# Tuning a minibinder against a LysM domain protein

The target is a LysM peptidoglycan-binding domain-containing protein from an Acidobacteriota bacterium. The site lies in its C-terminal portion, where short helices and loops mix nonpolar and charged side chains.

Target sequence: MASLDELKAKYNAVLEKGHDVGLSVQNLNLEGDKILIRGVVPTDYAKNELWDVVKKIDANVSDAVIDINVQSGLTYKVASGDTLSKIAKRFYGDAGSYPKIFEANRDKLSDPDKIQVGQELKLS

Starting binder, 78 residues with two helices: DESVEEIIRFSVRQAQIFMSDFRQDIERVFEEAAEESGMSREEVLERLQEIFDDLARFMKKHFEYYLDRLERALEEQQ

Predicted complex (target, then binder):
């Protein structure tokens, strides 16, 4: 019977990818003999990326319960060097989706190239 | 309440930003090829193809978005 630490090590790539695509972890614990990974992501792309990693680790998902859902209104804090198209590439897999981010933030943004470091932007 | 002039300016500026990123991505492929002994011709061409596919997807969505905004702005003038 694997410990939580052993299962965290096995599924670490899911947590690393989760950071890249905006996973907000809600649960990370043992549930019976399996690791429970529950959380929310901003887009279908992010969810698909996480499931791809899960399947590469163990195609049968024999020792994990993966409960990842898409939630609207999740935010991202703008970092130095970001553009809306770079943010869209990260969270949608597609720079051309930047209008979705711009349109979600029209209350703060009148100009799509005027984002500021530290600004919180809705991703969807 | 959005002017045609603003729509054009935003469209051009966002395309320019993406083209800067596109250029940097190409430069990075060639820099990596020059540094990594054994990077194959096929691997370089595959990565370049991905970059061009990204460009095509971006431009299609980008101009569809701004054409939609332009059409709405022109309808509001009538």
């Amino acid at each position: 019977m694997a410990s939580l630490d052993e299962l965290k090590a096995k599924y670490n790539a899911v947590l690393e990818k989760g950071h890249d695509v905006g996973l907000s972890v809600q649960n990370l614990n043992l549930e019976g003999d399996k690791i429970l990974i529950r959380g929310v992501v901003p887009t279908d792309y992010a969810k698909n990326e996480l499931w791809d990693v899960v399947k590469k680790i163990d195609a049968n998902v024999s020792d994990a319960v993966i409960d990842i859902n898409v939630q609207s209104g999740l935010t991202y804090k703008v970092a130095s060097g970001d553009t809306l198209s770079k943010i869209a590439k990260r969270f949608y897999g597609d720079a051309g989706s930047y209008p979705k981010i711009f349109e979600a933030n029209r209350d703060k943004l009148s100009d799509p190239d005027k984002i500021q470091v530290g600004q919180e932007l809705k991703l969807s | 309440d959005e002017s045609v002039e603003e729509i054009i300016r935003f469209s051009v500026r966002q395309a320019q930003i993406f083209m800067s990123d596109f250029r940097q991505d190409i430069e990075r492929v060639f820099e990596e090829a020059a540094e990594e002994s054994g990077m194959s011709r096929e691997e370089v061409l595959e990565r370049l193809q991905e970059i061009f596919d990204d460009l095509a997807r971006f431009m299609k969505k980008h101009f569809e978005y701004y054409l939609d905004r332009l059409e709405r702005a022109l309808e509001e003038q009538q």

Every structure and outcome here comes from a model's assessment of the predicted interface, and none is measured. Each variant is made from, and compared with, the parent sequence, meaning the best design so far. Residues belong to the binder unless identified as the target's.

## Along helix 2

Are D54S, Y66R and E71K together likely to hurt the interaction? D54 forms a salt bridge with target K89, Y66 hydrogen-bonds to target Y98, and E71 has no lasting contact.

Yes, predicted binding suffers badly, and the variant is dropped. The binder can no longer be placed reliably. Losing those polar contacts while adding positive charge may be responsible, but no change is tested alone.

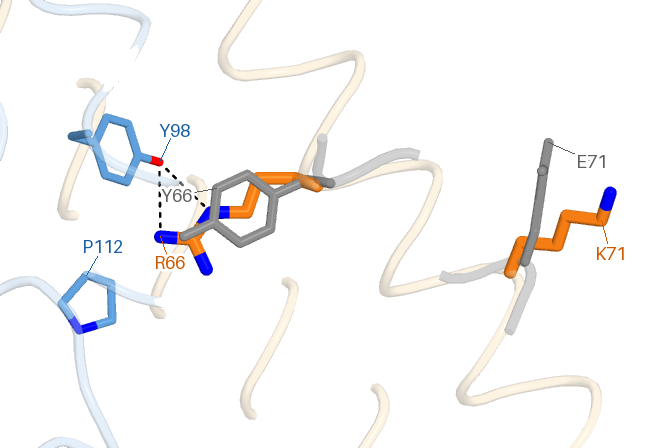
Y66R and E71K with target Y98 and P112, showing old side chains in gray, new ones in orange and target residues in blue. Each close-up shows one of several predicted models, with close polar atoms joined by dashes; the text goes by what most predictions agree on, which may be fewer bonds.

Judge F52K, which replaces a phenylalanine that does not engage the target: does binding drop?

No, predicted binding climbs, and F52K joins the parent sequence. The lysine does not engage the target either, so contacts leave the gain unexplained.

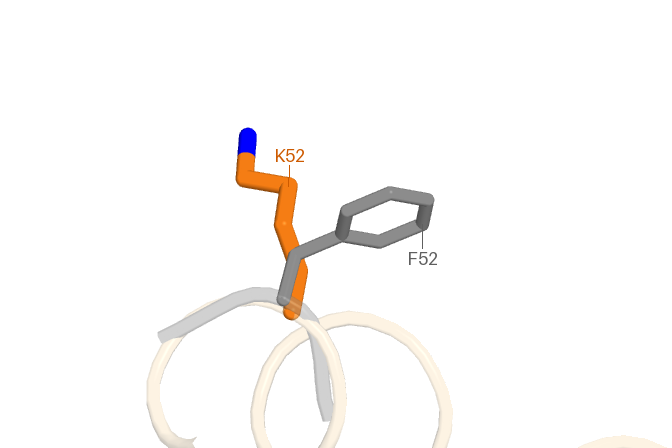
F52K, with no target residue near enough to draw.

## Helix 1 and its contacts with the target

What consequence do E2D and D21E have for binding? E2 forms a salt bridge with target R106, while D21 rests against target K86 and pairs with its charge.

Predicted binding becomes stronger, and both changes are kept. D2 preserves its salt bridge. E21 still lies against target K86 but trades the charge pair for a hydrogen bond to target T83. Glutamate's extra methylene may supply useful reach, though either change could account for the gain.

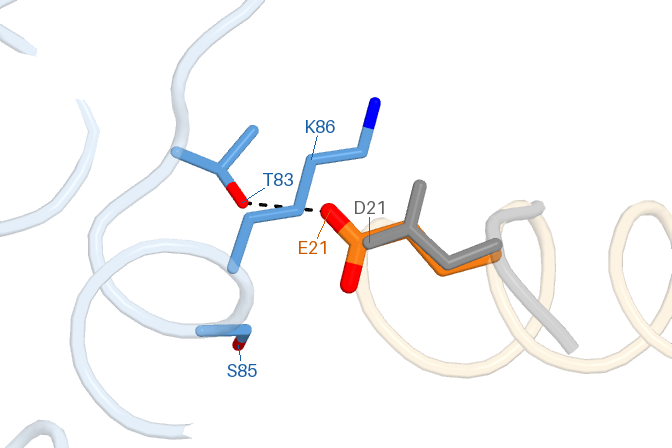
D21E with target T83, S85 and K86.

Tighter or looser binding after F10S, Q14M and R28E? F10 lies against target D111 and P112, Q14 meets target Y98 and P112, and R28 has no regular partner.

Tighter, the model predicts, and all three carry forward. S10 hydrogen-bonds to target D111, M14 touches target Y98, P112 and now D113, and E28 remains unpartnered. Flexible, nonpolar methionine plausibly suits the tyrosine and proline rings, but the credit belongs to the group. The gain comes even though Y66 loses its hydrogen bond to target Y98.

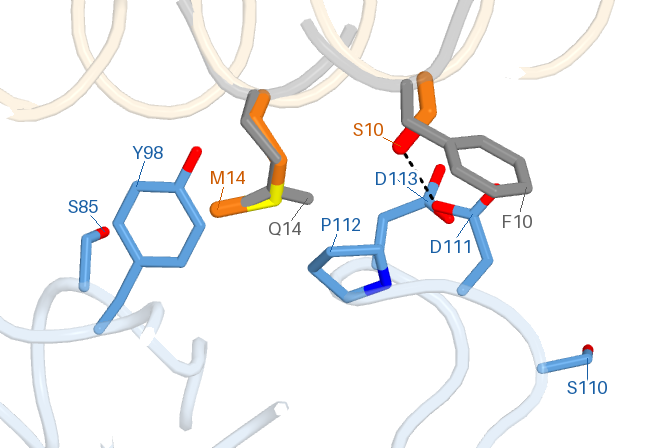
Q14M and F10S with target S85, Y98, S110, D111, P112 and D113.

## In and around the contact face

Suppose F63A were introduced on helix 2, where the phenylalanine makes no persistent target contact. What would happen to binding?

Probably little, according to the prediction, and the parent sequence stays. Alanine makes no contact either, and the ring appears dispensable for the modelled interface.

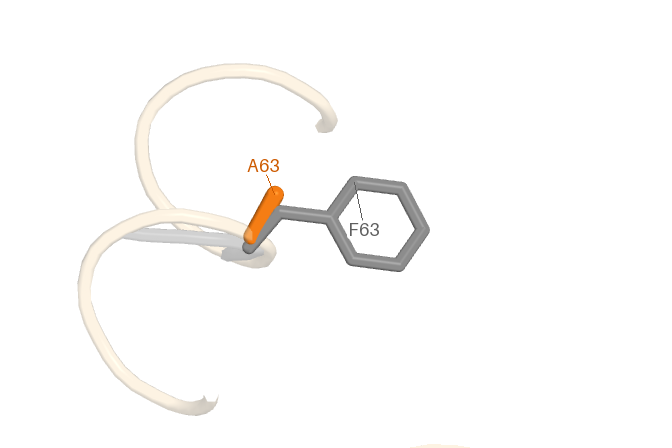
F63A, with no target residue within drawing range.

Would you expect M14I, I17S and R57N to hurt the interaction? M14 touches target Y98, P112 and D113, I17 touches target T83 and D113, and R57 sits near the similarly charged target K89.

Yes, they are predicted to hurt it, and none is kept. I14 retains methionine's partners and N57 hydrogen-bonds to target D94, but S17 only grazes target T83, and F58 loses touch with target G96. Poorer packing may outweigh the new bond and the relief of charge repulsion.

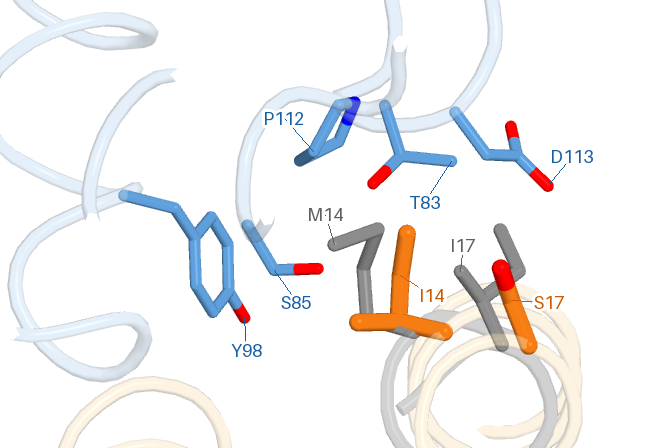
M14I and I17S with target T83, S85, Y98, P112 and D113.

Judge E6S, E31R and S37G, all at positions without a regular target partner: does binding drop?

No, it holds steady in the model, so the parent sequence stands. S6 hydrogen-bonds to target D111, while R31 and G37 stay unengaged. R9 gains salt bridges to target D111 and D113, and D1 gains a backbone hydrogen bond with target S110. Extra polar contacts need not help, perhaps because they replace favorable interactions with water.

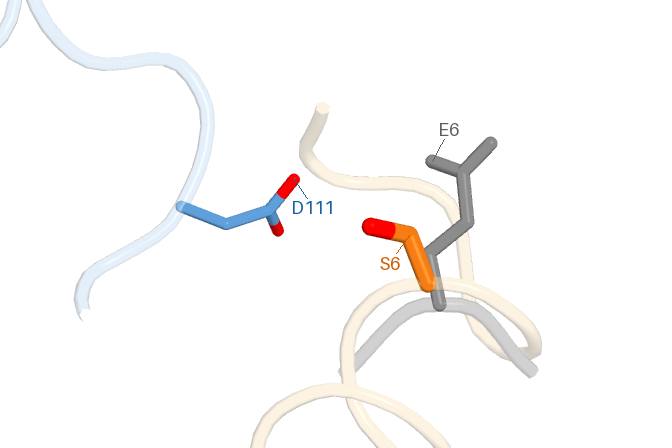
E6S with target D111.

What does M39L do to binding? This methionine sits in the loop between the binder's helices and has no stable contact with the target.

Predicted binding becomes far weaker, and M39 stays. The model finds no dependable arrangement for the complex. Interface contacts do not explain this, though branched leucine might disturb how the helices fit together.

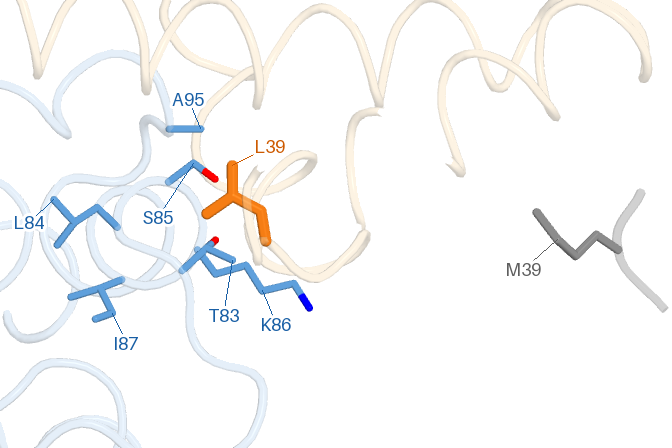
M39L laid onto the parent sequence's pose, with target T83, L84, S85, K86, I87 and A95.

Tighter or looser after E71R, which reverses a charge on helix 2 that has no target partner?

Looser, by prediction, so E71 is retained. Arginine gains no partner, leaving no direct explanation. Both variants with a positive residue here fare worse, which hints that the negative charge is useful.

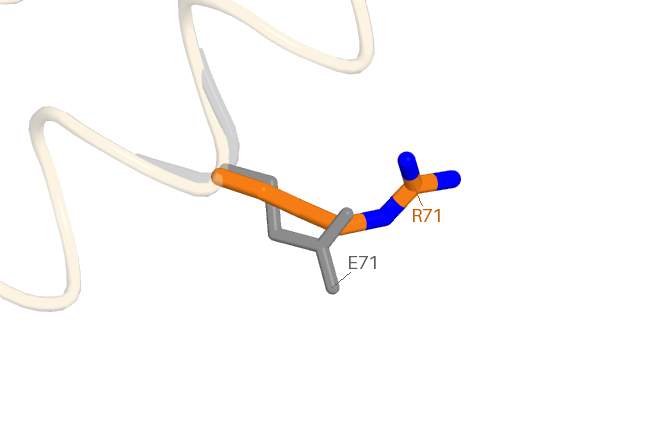
E71R, with no target residue close enough to show.

## The surface facing target T83, Y98 and P112

Suppose E21D were introduced, shortening a side chain that now hydrogen-bonds to target T83 and S85 and leans on target K86. What would happen?

Binding is predicted to weaken sharply, and E21 stays. Aspartate holds none of those contacts, the binder shifts, F58 leaves target G96, and R69 moves away from target R106. Reach seems important in this parent sequence. D21 does contact target K86 in the starting design, so the penalty probably depends on the other changes since adopted.

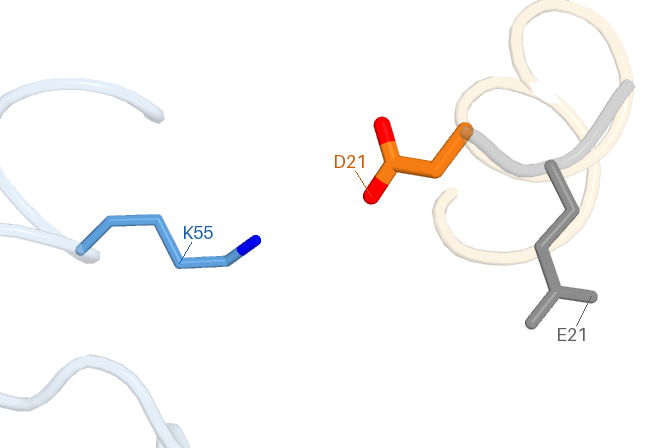
E21D with target K55, the old binder laid onto the new pose.

Are M14L and I17K likely to harm the interaction? Between them, M14 and I17 cover target T83, Y98, P112 and D113.

Yes, the predicted harm is large, and both are discarded. No trustworthy placement emerges, so new contacts cannot be read. Lysine may be costly to bury even beside an aspartate, or leucine may fit less well than methionine.

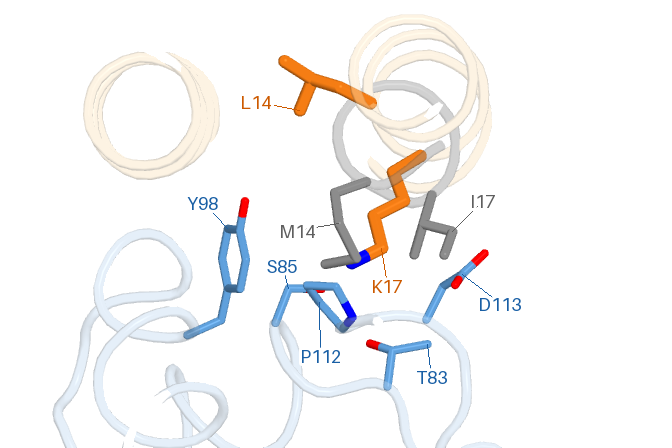
M14L and I17K laid onto the parent sequence's pose, with target T83, S85, Y98, P112 and D113.

Judge M14Q, D54E and D68G: does binding drop? M14 lies on target Y98, P112 and D113, D54 pairs with target K89, and D68 has no partner.

Yes, predicted binding drops steeply, and the parent sequence remains. The binder's position becomes uncertain. Glutamine at 14 allows a defined interface in the starting design, so it may not be the whole cause. A longer acid at 54 or a helix-loosening glycine could contribute.

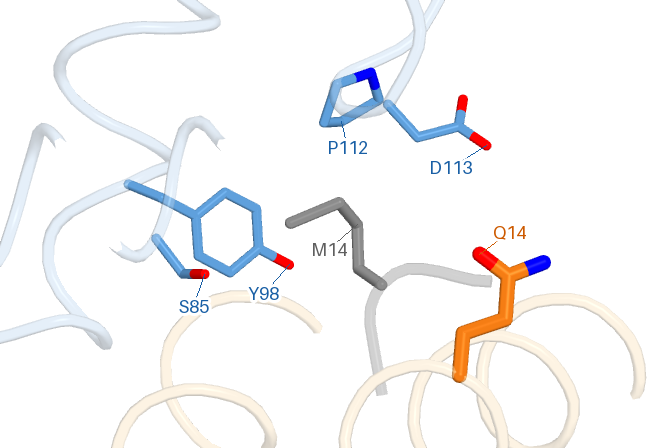
M14Q laid onto the parent sequence's pose, with target S85, Y98, P112 and D113.

## The margins and middle of the interface

What consequence does L55M have, given that this helix 2 leucine makes no sustained target contact?

Essentially none is predicted, and the change is not adopted. Methionine also stays off the target, and the two similarly sized nonpolar residues seem interchangeable here.

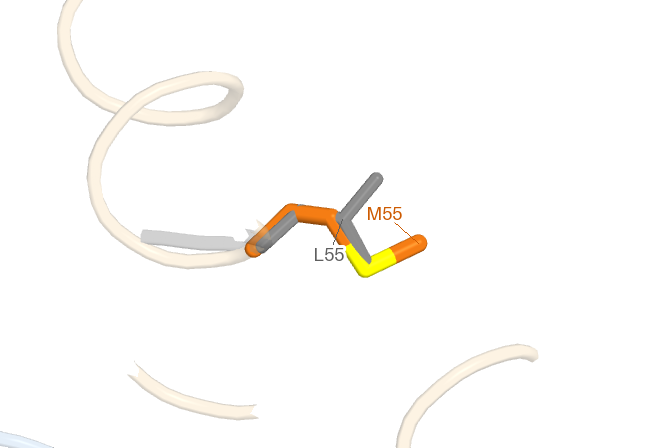
L55M, with no target residue near enough to appear.

Tighter or looser after E31R and L67R, one on each helix and neither replacing a contact residue?

Neither, really, in the prediction, and the parent sequence is unchanged. The arginines find no target partner. Added positive charge therefore seems tolerable at some positions.

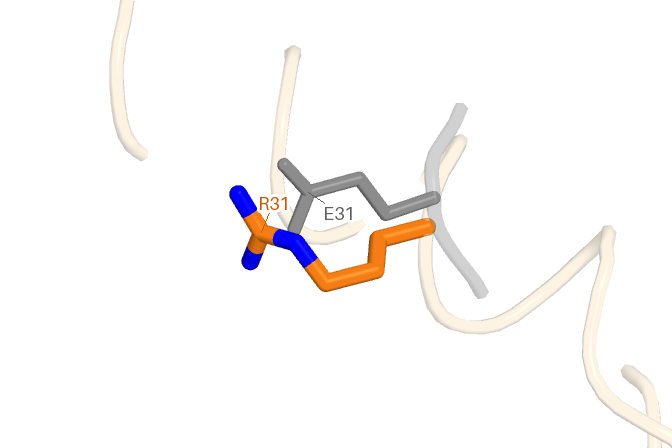
E31R, with no target residue in drawing range.

Suppose S3T and E32R were introduced, in the opening loop and helix 1, where neither old residue holds on to the target. How would binding respond?

It is predicted to weaken greatly, and neither is kept. The new residues form no lasting contacts, and R69 loses its proximity to target R106. Separating like charges should not hurt in itself, so the contacts do not account for this result.

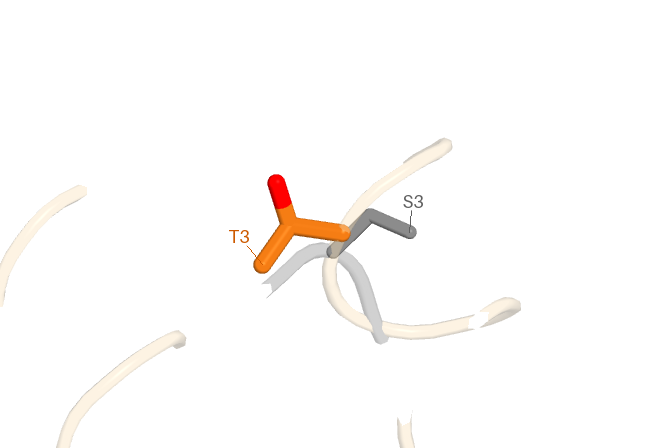
S3T, with no target residue close enough to draw.

Is M14N likely to hurt the interaction? It replaces only the methionine resting on target Y98, P112 and D113.

Yes, severely in the prediction, and M14 stays. The model cannot settle on a placement. Asparagine is probably too short and polar to cover this patch. Every variant that replaces M14 fares worse, but only this one isolates the position.

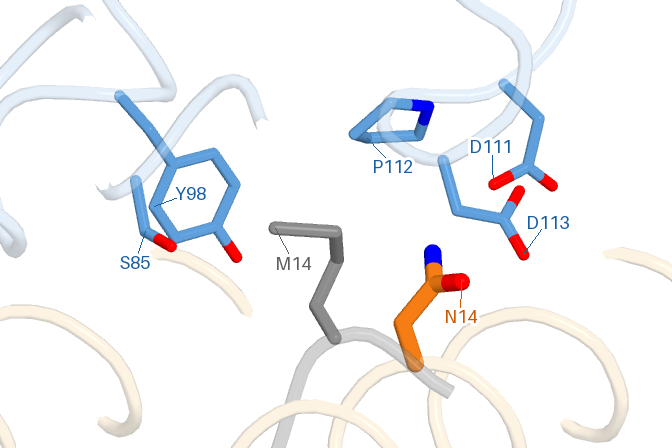
M14N laid onto the parent sequence's pose, with target S85, Y98, D111, P112 and D113.

## The whole interface

The best design carries E2D, F10S, Q14M, D21E, R28E and F52K. It is predicted to bind far better than the start, with a confidently modelled interface.

Final sequence: DDSVEEIIRSSVRMAQIFMSEFRQDIEEVFEEAAEESGMSREEVLERLQEIKDDLARFMKKHFEYYLDRLERALEEQQ

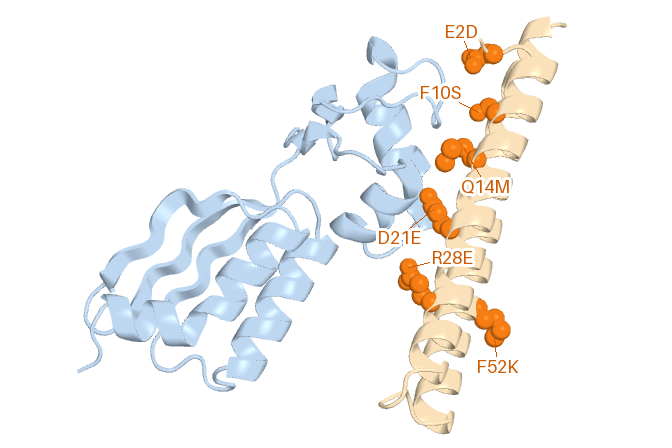
The final complex, with the target in pale blue, the binder in pale orange and side chains that differ from the start as orange spheres.

On helix 1, the predictions favor a long, flexible nonpolar side chain at 14, methionine, against target Y98 and P112. They also favor glutamate at 21, long enough to reach target T83 and S85. Single changes support both choices. Nonpolar I17 and the small hydrogen-bonding S10 have support only from combined changes.

Other contacts persist without being tested individually. Aromatic F18, F58 and Y65 cover target A95, G96, Y98, P99 and F102, while H62 hydrogen-bonds to target Y98. Around them, acidic D2 and D54 pair with target R106 and K89, and basic R13 and K61 pair with target D113 and D94.

The predictions argue against shortening residue 21, placing a short polar residue at 14, or making 71 positive. They also favor keeping M39 and avoiding S3T together with E32R, although none of these three positions holds a lasting contact with the target.